The target is a ferredoxin from Gammaproteobacteria.

Target sequence: MSTVTFYASGQSFQLPDNSELMEIENTSQRELDFGCRAAGCGTCAIEIIAGLHNLNAKNDDEEDMLDRLDINGHNRRLACQCRVHGDITIKPLN

Starting binder sequence: DQLMIDDRNFRNAAKRYLDSGLTSVSALIRAGNRIRNAYIRVMASAERAIASASGSEAEELRLLRAYLRRTMERLTRKIAAQIRALQ

Predicted starting complex, target first:
């Protein structure tokens, strides 16, 4: 199980290891919104506060979108492109 | 602070290219040159900042440097592929 913690609220939710982070929509969380789900918008943009190594690598479409939005960085992701294999702490950017 | 300026300029050059929809080899070469020139400046500024920093500040700057390097490599590949597709 991988624990996803929201930095601001401290709320935590469990996902099976190797789950898409987007599966968190199946929980009661309401802090992270998903839009196009194809790296086509910034709705699911997040900062990884802890556990960056527990995520799959960024892909080029994700990198391009984050650069176009002017929010890219070493710890910036589109949550819809993330797969989780360990504990993470995240902060939505909206 | 010179690193902040150079970082902004590099990010602006990258964004301008990504937003531009360029379809000519000469325009792509010019965009690549602008990005590379901004990259050379920001890397020089980052190295100076790392050399004068310590602890967690130096670590954050090394992460910035790694991001800048990966971004330059990605944009270089992308521009080269676009040029090849036009020839």
């Amino acid at each position: 199980m991988s624990t996803v913690t929201f930095y601001a609220s401290g709320q935590s939710f469990q996902l099976p290891d190797n789950s898409e982070l987007m599966e968190i929509e199946n929980t009661s969380q309401r802090e992270l919104d998903f839009g196009c789900r194809a790296a086509g918008c910034g709705t699911c943009a997040i900062e990884i506060i802890a556990g960056l190594h527990n995520l799959n690598a960024k892909n080029d479409d994700e990198e391009d979108m984050l650069d176009r939005l002017d929010i890219n960085g070493h710890n910036r992701r589109l949550a819809c492109q993330c797969r989780v294999h360990g504990d993470i702490t995240i902060k939505p950017l909206n | 602070d010179q690193l902040m300026i150079d970082d902004r300029n590099f990010r602006n050059a990258a964004k301008r290219y990504l937003d531009s929809g360029l379809t000519s080899v000469s325009a792509l070469i010019r965009a690549g040159n602008r990005i590379r020139n901004a990259y050379i400046r920001v890397m020089a500024s980052a190295e100076r900042a790392i050399a004068s920093a310590s602890g967690s500040e130096a670590e954050e700057l090394r992460l910035l440097r790694a991001y800048l390097r990966r971004t330059m490599e990605r944009l270089t590949r992308k521009i080269a592929a676009q040029i090849r597709a036009l020839q």

All structures and outcomes here are computed rather than measured, and mutants are compared by how a structure prediction model rates their interface.

## Mutant 1

What does Y67D, in the binder's third helix, do to the starting template? The mutant scores far below it and cannot be placed reliably. Binder Y67 hydrogen-bonds to target D67 and rests against target N72, G73 and H74. Losing the ring while adding charge near an acidic surface may be too costly in this setting.

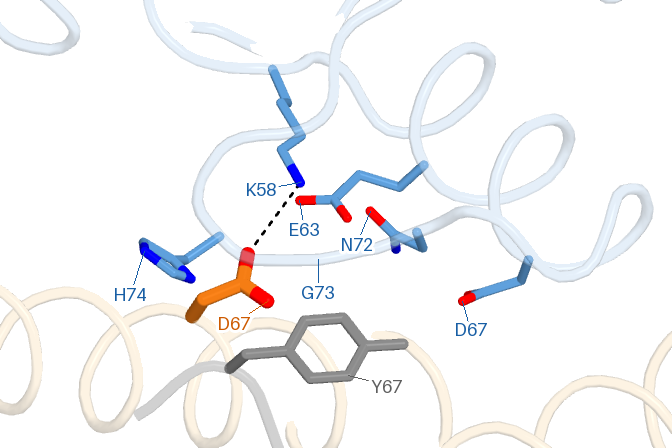
Y67D near target K58, E63, D67 and N72 to H74, with the old side chain gray, the new one orange and target residues blue. In every panel, a dashed line is a polar contact in that particular model; only those that persist from model to model count as bonds in the text.

## Mutant 2

How does K15N, in the first helix, fare? It falls far below the template, with an uncertain pose. Binder K15 lies against target R68, a contact the shorter asparagine may not reach.

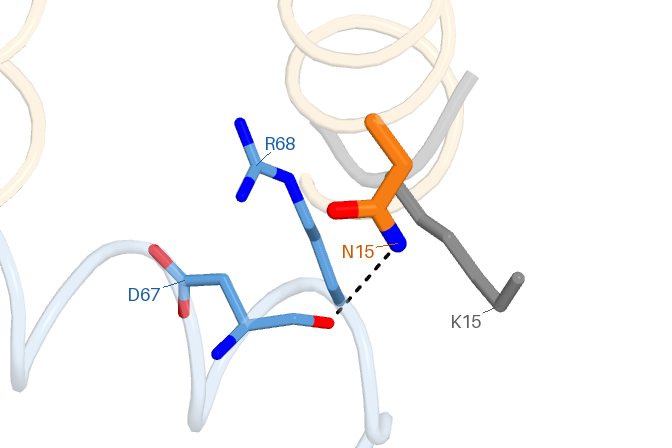
K15N beside target D67 and R68.

## Mutant 3

What follows from R74V, in the third helix? The score drops far below the template's, and no dependable pose emerges. Binder R74 touches target D60 and E63 and forms salt bridges with target D64 and D67. Valine has neither the length nor the charge to serve this acidic cluster.

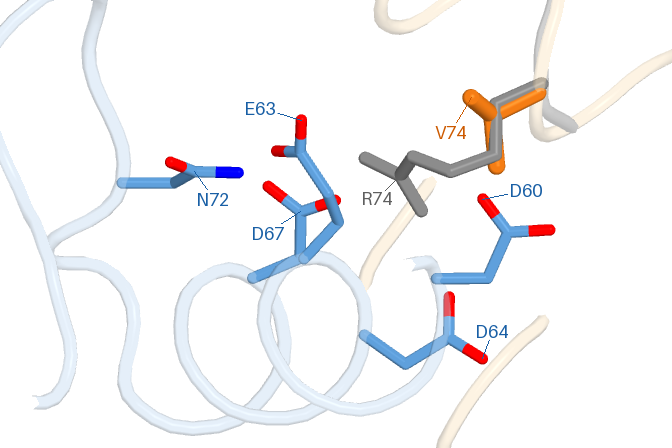
R74V, overlaid on the template's pose, near target D60, E63, D64 and D67.

## Mutant 4

What happens when E60I accompanies R74K? The pair scores far below the template and leaves the docking unclear. Binder E60, which only grazes target H74, turns hydrophobic, while binder R74 loses the guanidinium group that bridges target D64 and D67. Either change could be responsible.

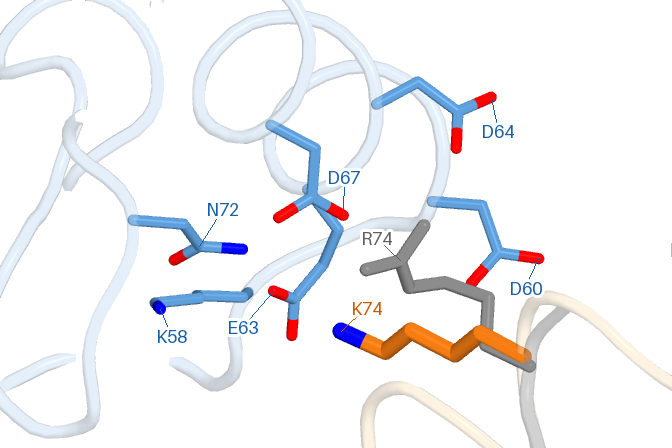
R74K, overlaid on the template's pose, near target D60, E63, D64 and D67.

## Mutant 5

How does E60D, in the third helix, compare? It lands far below the template, without a reliable pose. The charge stays and the side chain shortens by one carbon. Binder E60's faint contact with target H74 does not explain so large a loss.

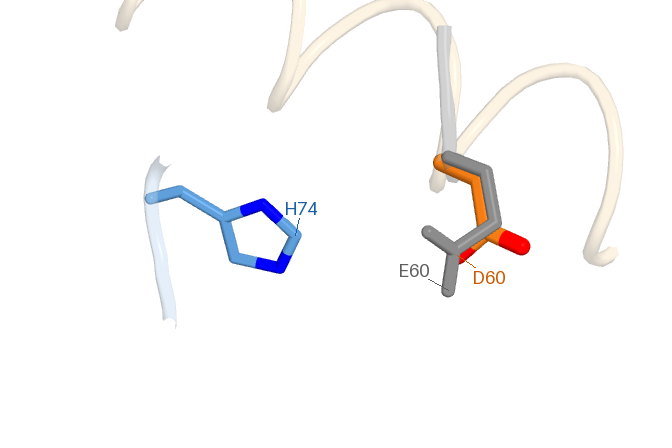
E60D, overlaid on the template's pose, beside target H74.

## Mutant 6

Where does R77Y, farther along that helix, come out? It scores far below the template, and its placement is doubtful. Binder R77 forms a salt bridge with target D60, which a neutral tyrosine cannot reproduce.

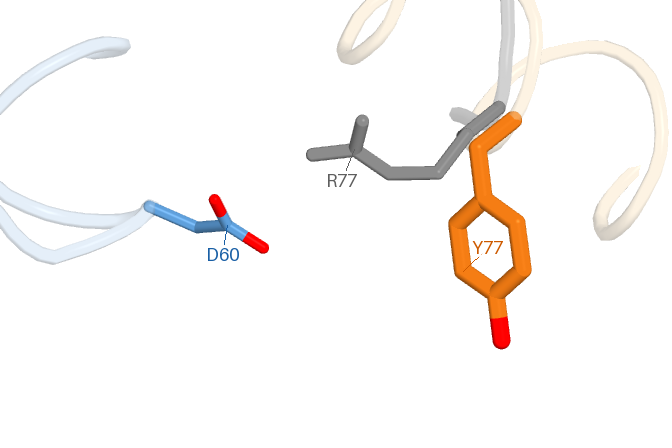
R77Y beside target D60.

## Mutant 7

And if Y67W is combined with R77Y? This mutant also sits far below the template, with no settled pose. Tryptophan lacks the hydroxyl that binder Y67 can offer target D67, and the salt bridge from binder R77 to target D60 is given up. R77Y alone already costs heavily, so tryptophan's effect is unknown.

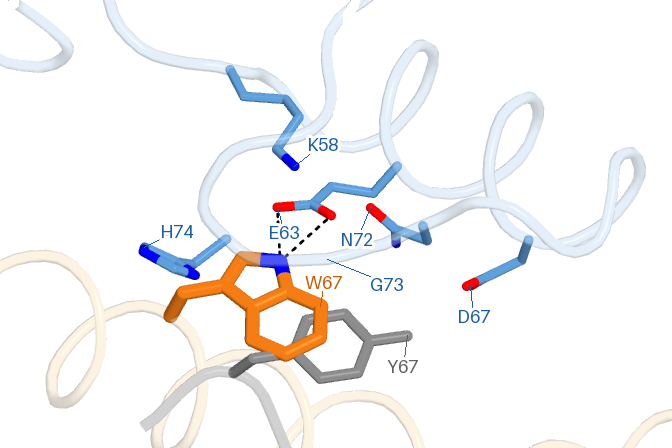
Y67W near target D67, N72, G73 and H74.

## Mutant 8

What does R74K do by itself? It scores far below the template, again with an unreliable pose. Positive charge is evidently not enough. Arginine's broad guanidinium can probably engage target D64 and D67 together in a way that lysine's single amino group cannot.

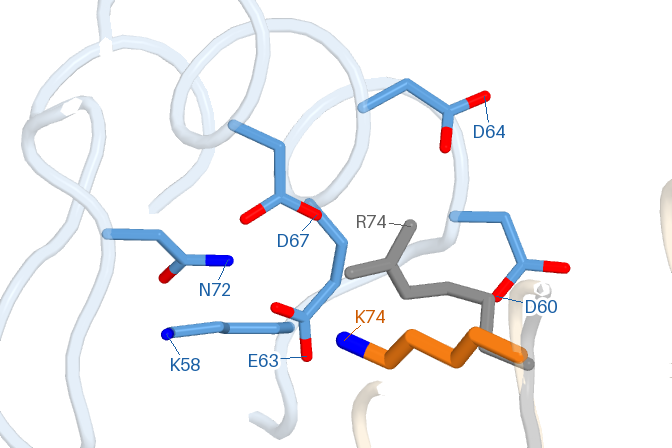
R74K, overlaid on the template's pose, near target D60, E63, D64 and D67.

## Mutant 9

How do L63I and R77F, both in the third helix, fare together? They score below the template, and the pose is uncertain. Isoleucine reshapes the side chain with which binder L63 meets target H74, and phenylalanine removes binder R77's salt bridge to target D60. The charge loss echoes R77Y, but neither change is isolated.

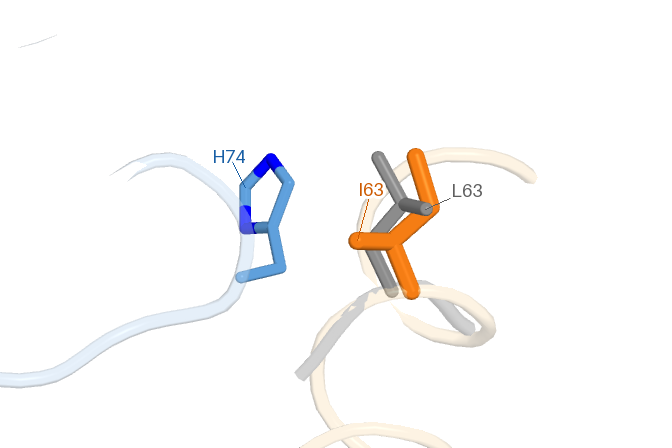
L63I, overlaid on the template's pose, beside target H74.

## Mutant 10

What is the effect of L18H, in the first helix? The mutant ends up far below the template and is not docked with confidence. Binder L18 nestles against target D64, D67 and R68, and its backbone hydrogen-bonds to that arginine. A flat, polar ring probably fits their carbon portions less well.

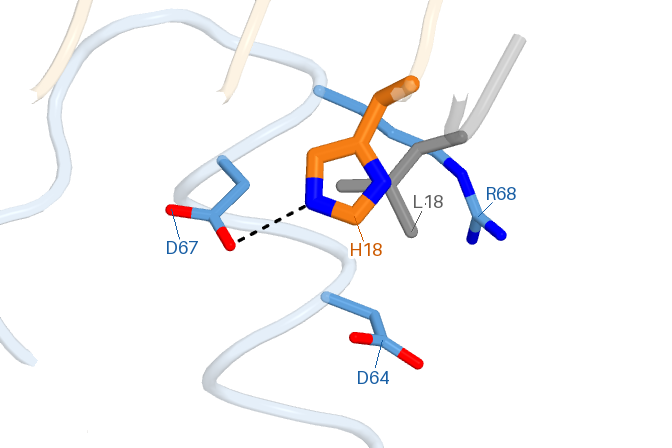
L18H among target D64, D67 and R68.

## Mutant 11

What about L18D at the same site? It too scores far below the template, with no trustworthy pose. Aspartate might pair with target R68, but it gives up leucine's nonpolar bulk and probably repels target D64 and D67.

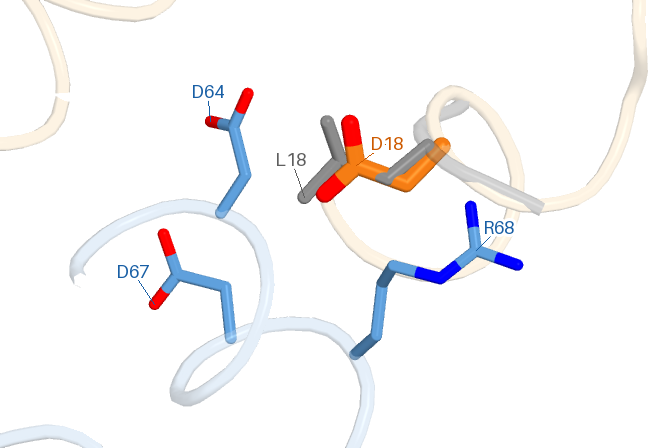
L18D, overlaid on the template's pose, among target D64, D67 and R68.

## Mutant 12

How does T71S, in the third helix, turn out? It scores above the template and takes its place. Binder T71 only brushes target D67, and serine makes no consistent contact. Target D60, however, exchanges its salt bridge with binder R77 for bridges with binder R74 and K78, though its close packing with R74 is lost. Removing a methyl group may let the helix settle differently against the acidic cluster.

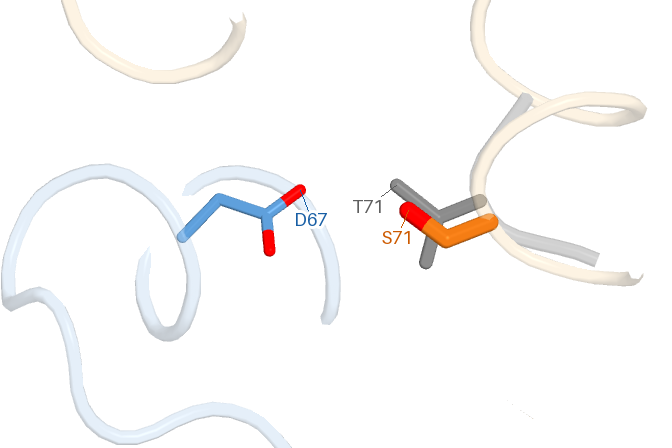
T71S beside target D67.

## Mutant 13

What does K78E, late in the third helix, do? It falls far below the new template, leaving the pose in doubt. Binder K78 forms salt bridges with target D60 and D64, so reversing its charge likely turns attraction into repulsion.

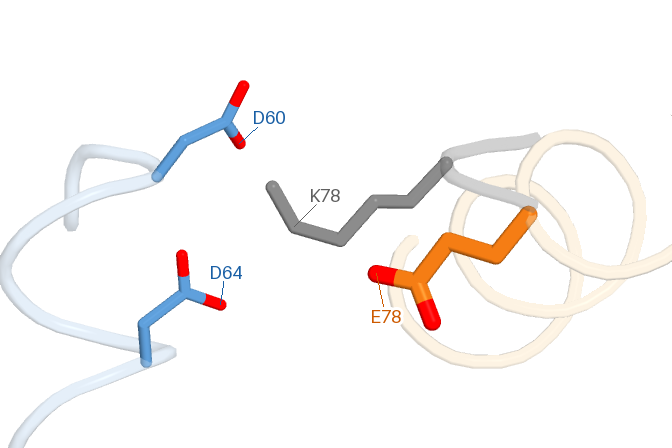
K78E near target D60 and D64.

## Mutant 14

How does L18M paired with R74Y compare? The score is far below the template's, and the placement is unreliable. Methionine keeps binder position 18 nonpolar, but tyrosine forfeits binder R74's salt bridges to target D60, D64 and D67. Earlier changes at R74 make that a plausible cause, although methionine is never tested alone.

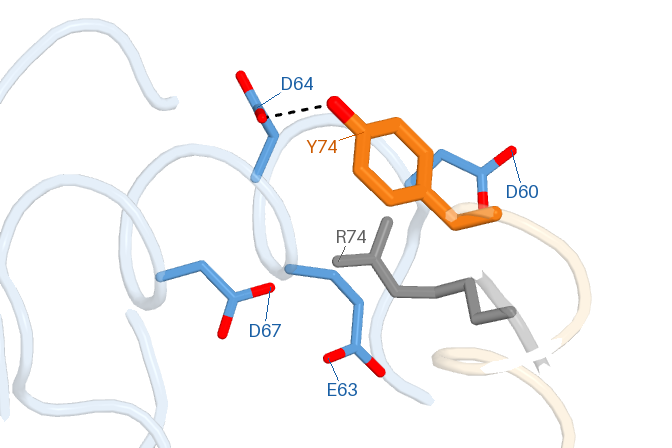
R74Y near target D60, E63, D64 and D67.

## Mutant 15

What comes of D7E in the first helix together with R34E in the second? The mutant scores above the template and replaces it. Neither position holds a lasting target contact before or after, so the effect appears indirect and cannot be assigned to either change.

Elsewhere, binder K15 gains a hydrogen bond to the backbone of target R68, and binder E60 gains one to target H74. Binder R74 and K78 lose their salt bridges to target D60, although R74 again lies against it.

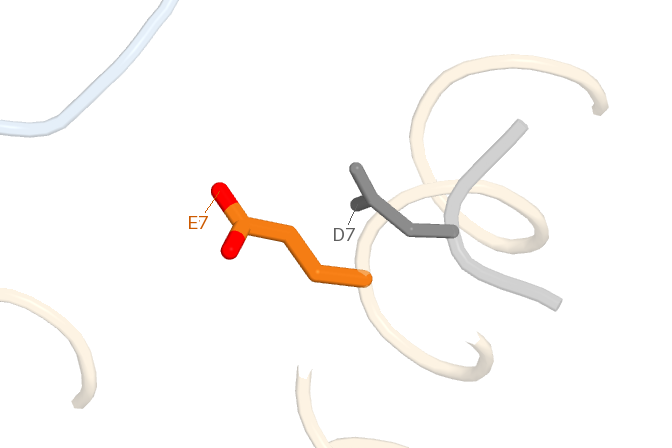
D7E, with no target residue close enough to be drawn.

## Mutant 16

Where do L18E and S71K leave the design? They put it far below the template, with no clear pose. Glutamate brings negative charge to binder L18's site beside target D64 and D67, as L18D does. Lysine adds bulk where binder S71 just skims target D67. Either or both could be at fault.

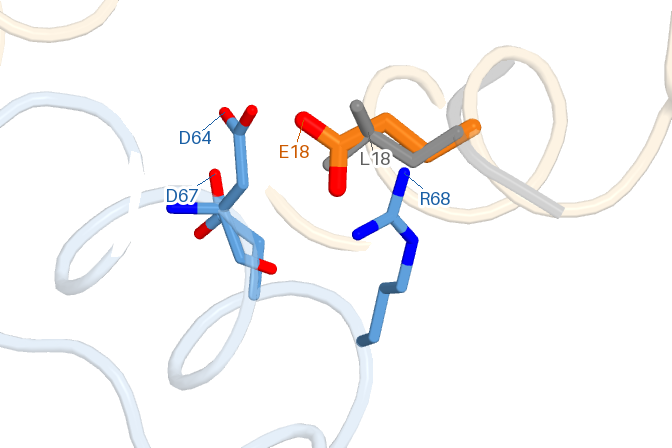
L18E, overlaid on the template's pose, among target D64, D67 and R68.

## Mutant 17

What does Y67D do in the present template? It scores above it and becomes the template in turn. Here binder Y67 rests against target N72, G73 and H74 but no longer hydrogen-bonds to target D67. The new aspartate keeps contact with H74 and forms a salt bridge with target K58, despite the like charge of target E63 nearby.

Binder S71 gains a hydrogen bond to target E63, binder R11 meets target N72, and binder L64 takes over from L63 against target H74. The same change scores far below the starting design, so its value depends on T71S, D7E, R34E or some combination of them.

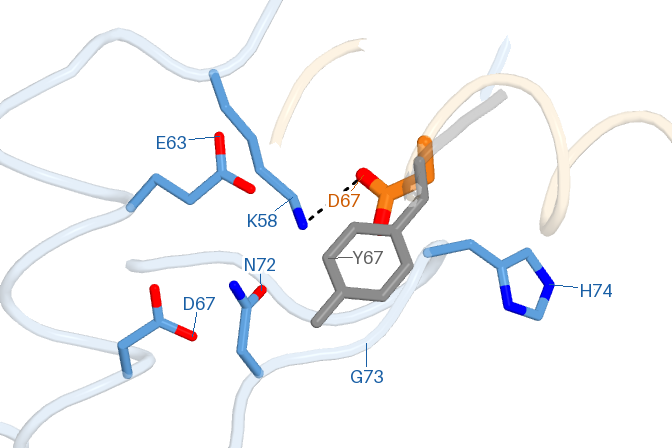
Y67D near target K58, E63, D67, N72, G73 and H74.

## Mutant 18

How do K15Q and E60K fare together? They score far below the template, and the docking becomes uncertain. Binder K15 lies along target R68 and D70 and hydrogen-bonds to the R68 backbone, while binder E60 hydrogen-bonds to target H74. Shortening and neutralizing the first and reversing the charge of the second could disturb both sites, in unknown shares.

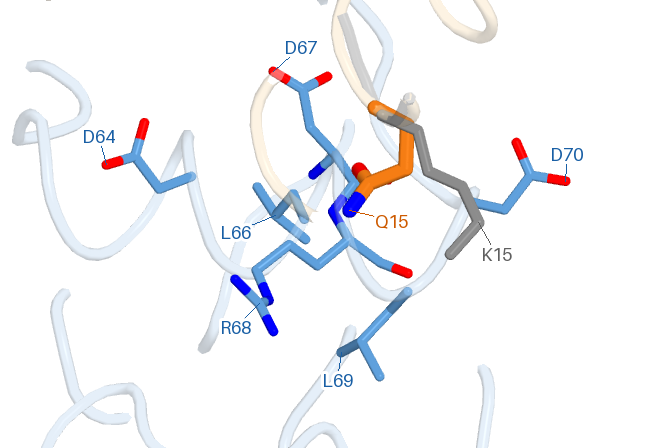
K15Q, overlaid on the template's pose, near target D67, R68 and D70.

## Mutant 19

What does L63A, in the third helix, do? It scores about level with the template, which is kept. Binder L63 now only grazes target L52 and H74, and alanine still brushes H74. With binder L64 covering that histidine, the larger side chain seems dispensable.

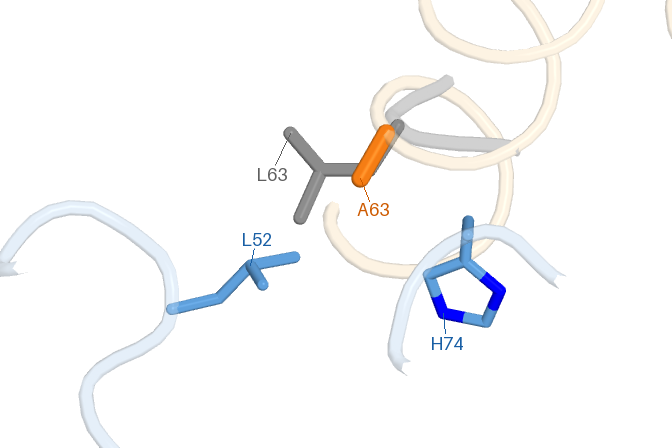
L63A near target L52 and H74.

## What the target favors

The best design is mutant 17, which carries D7E, R34E, Y67D and T71S. It scores far above the start, and its interface is predicted with confidence.

Final binder sequence: DQLMIDERNFRNAAKRYLDSGLTSVSALIRAGNEIRNAYIRVMASAERAIASASGSEAEELRLLRADLRRSMERLTRKIAAQIRALQ

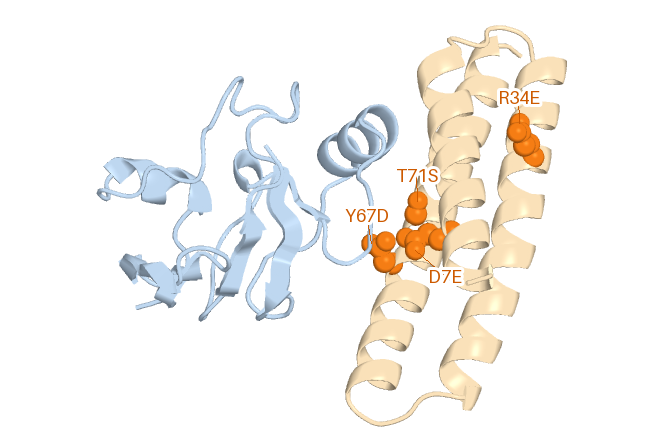
The final complex, with the target pale blue, the binder pale orange and the side chains that differ from the start as orange spheres.

The predictions favor a positive face on the binder's third helix opposite target D60, E63, D64 and D67. Binder position 74 needs arginine, for which even lysine is a poor substitute, and R77 and K78 supply further salt bridges. In the first helix, the favored residues are leucine at 18, against target D64, D67 and R68, and a long lysine at 15, reaching target R68 and D70.

Around target H74, the modelled interface uses binder E60 and L64, while position 63 tolerates alanine. Serine is preferred to threonine at binder position 71. Aspartate at 67 pairs with target K58, but is favored only in the design already carrying T71S, D7E and R34E.

The predictions argue against removing or reversing the positive charges facing the acidic cluster, putting histidine or an acid at binder position 18, and shortening binder K15 or E60.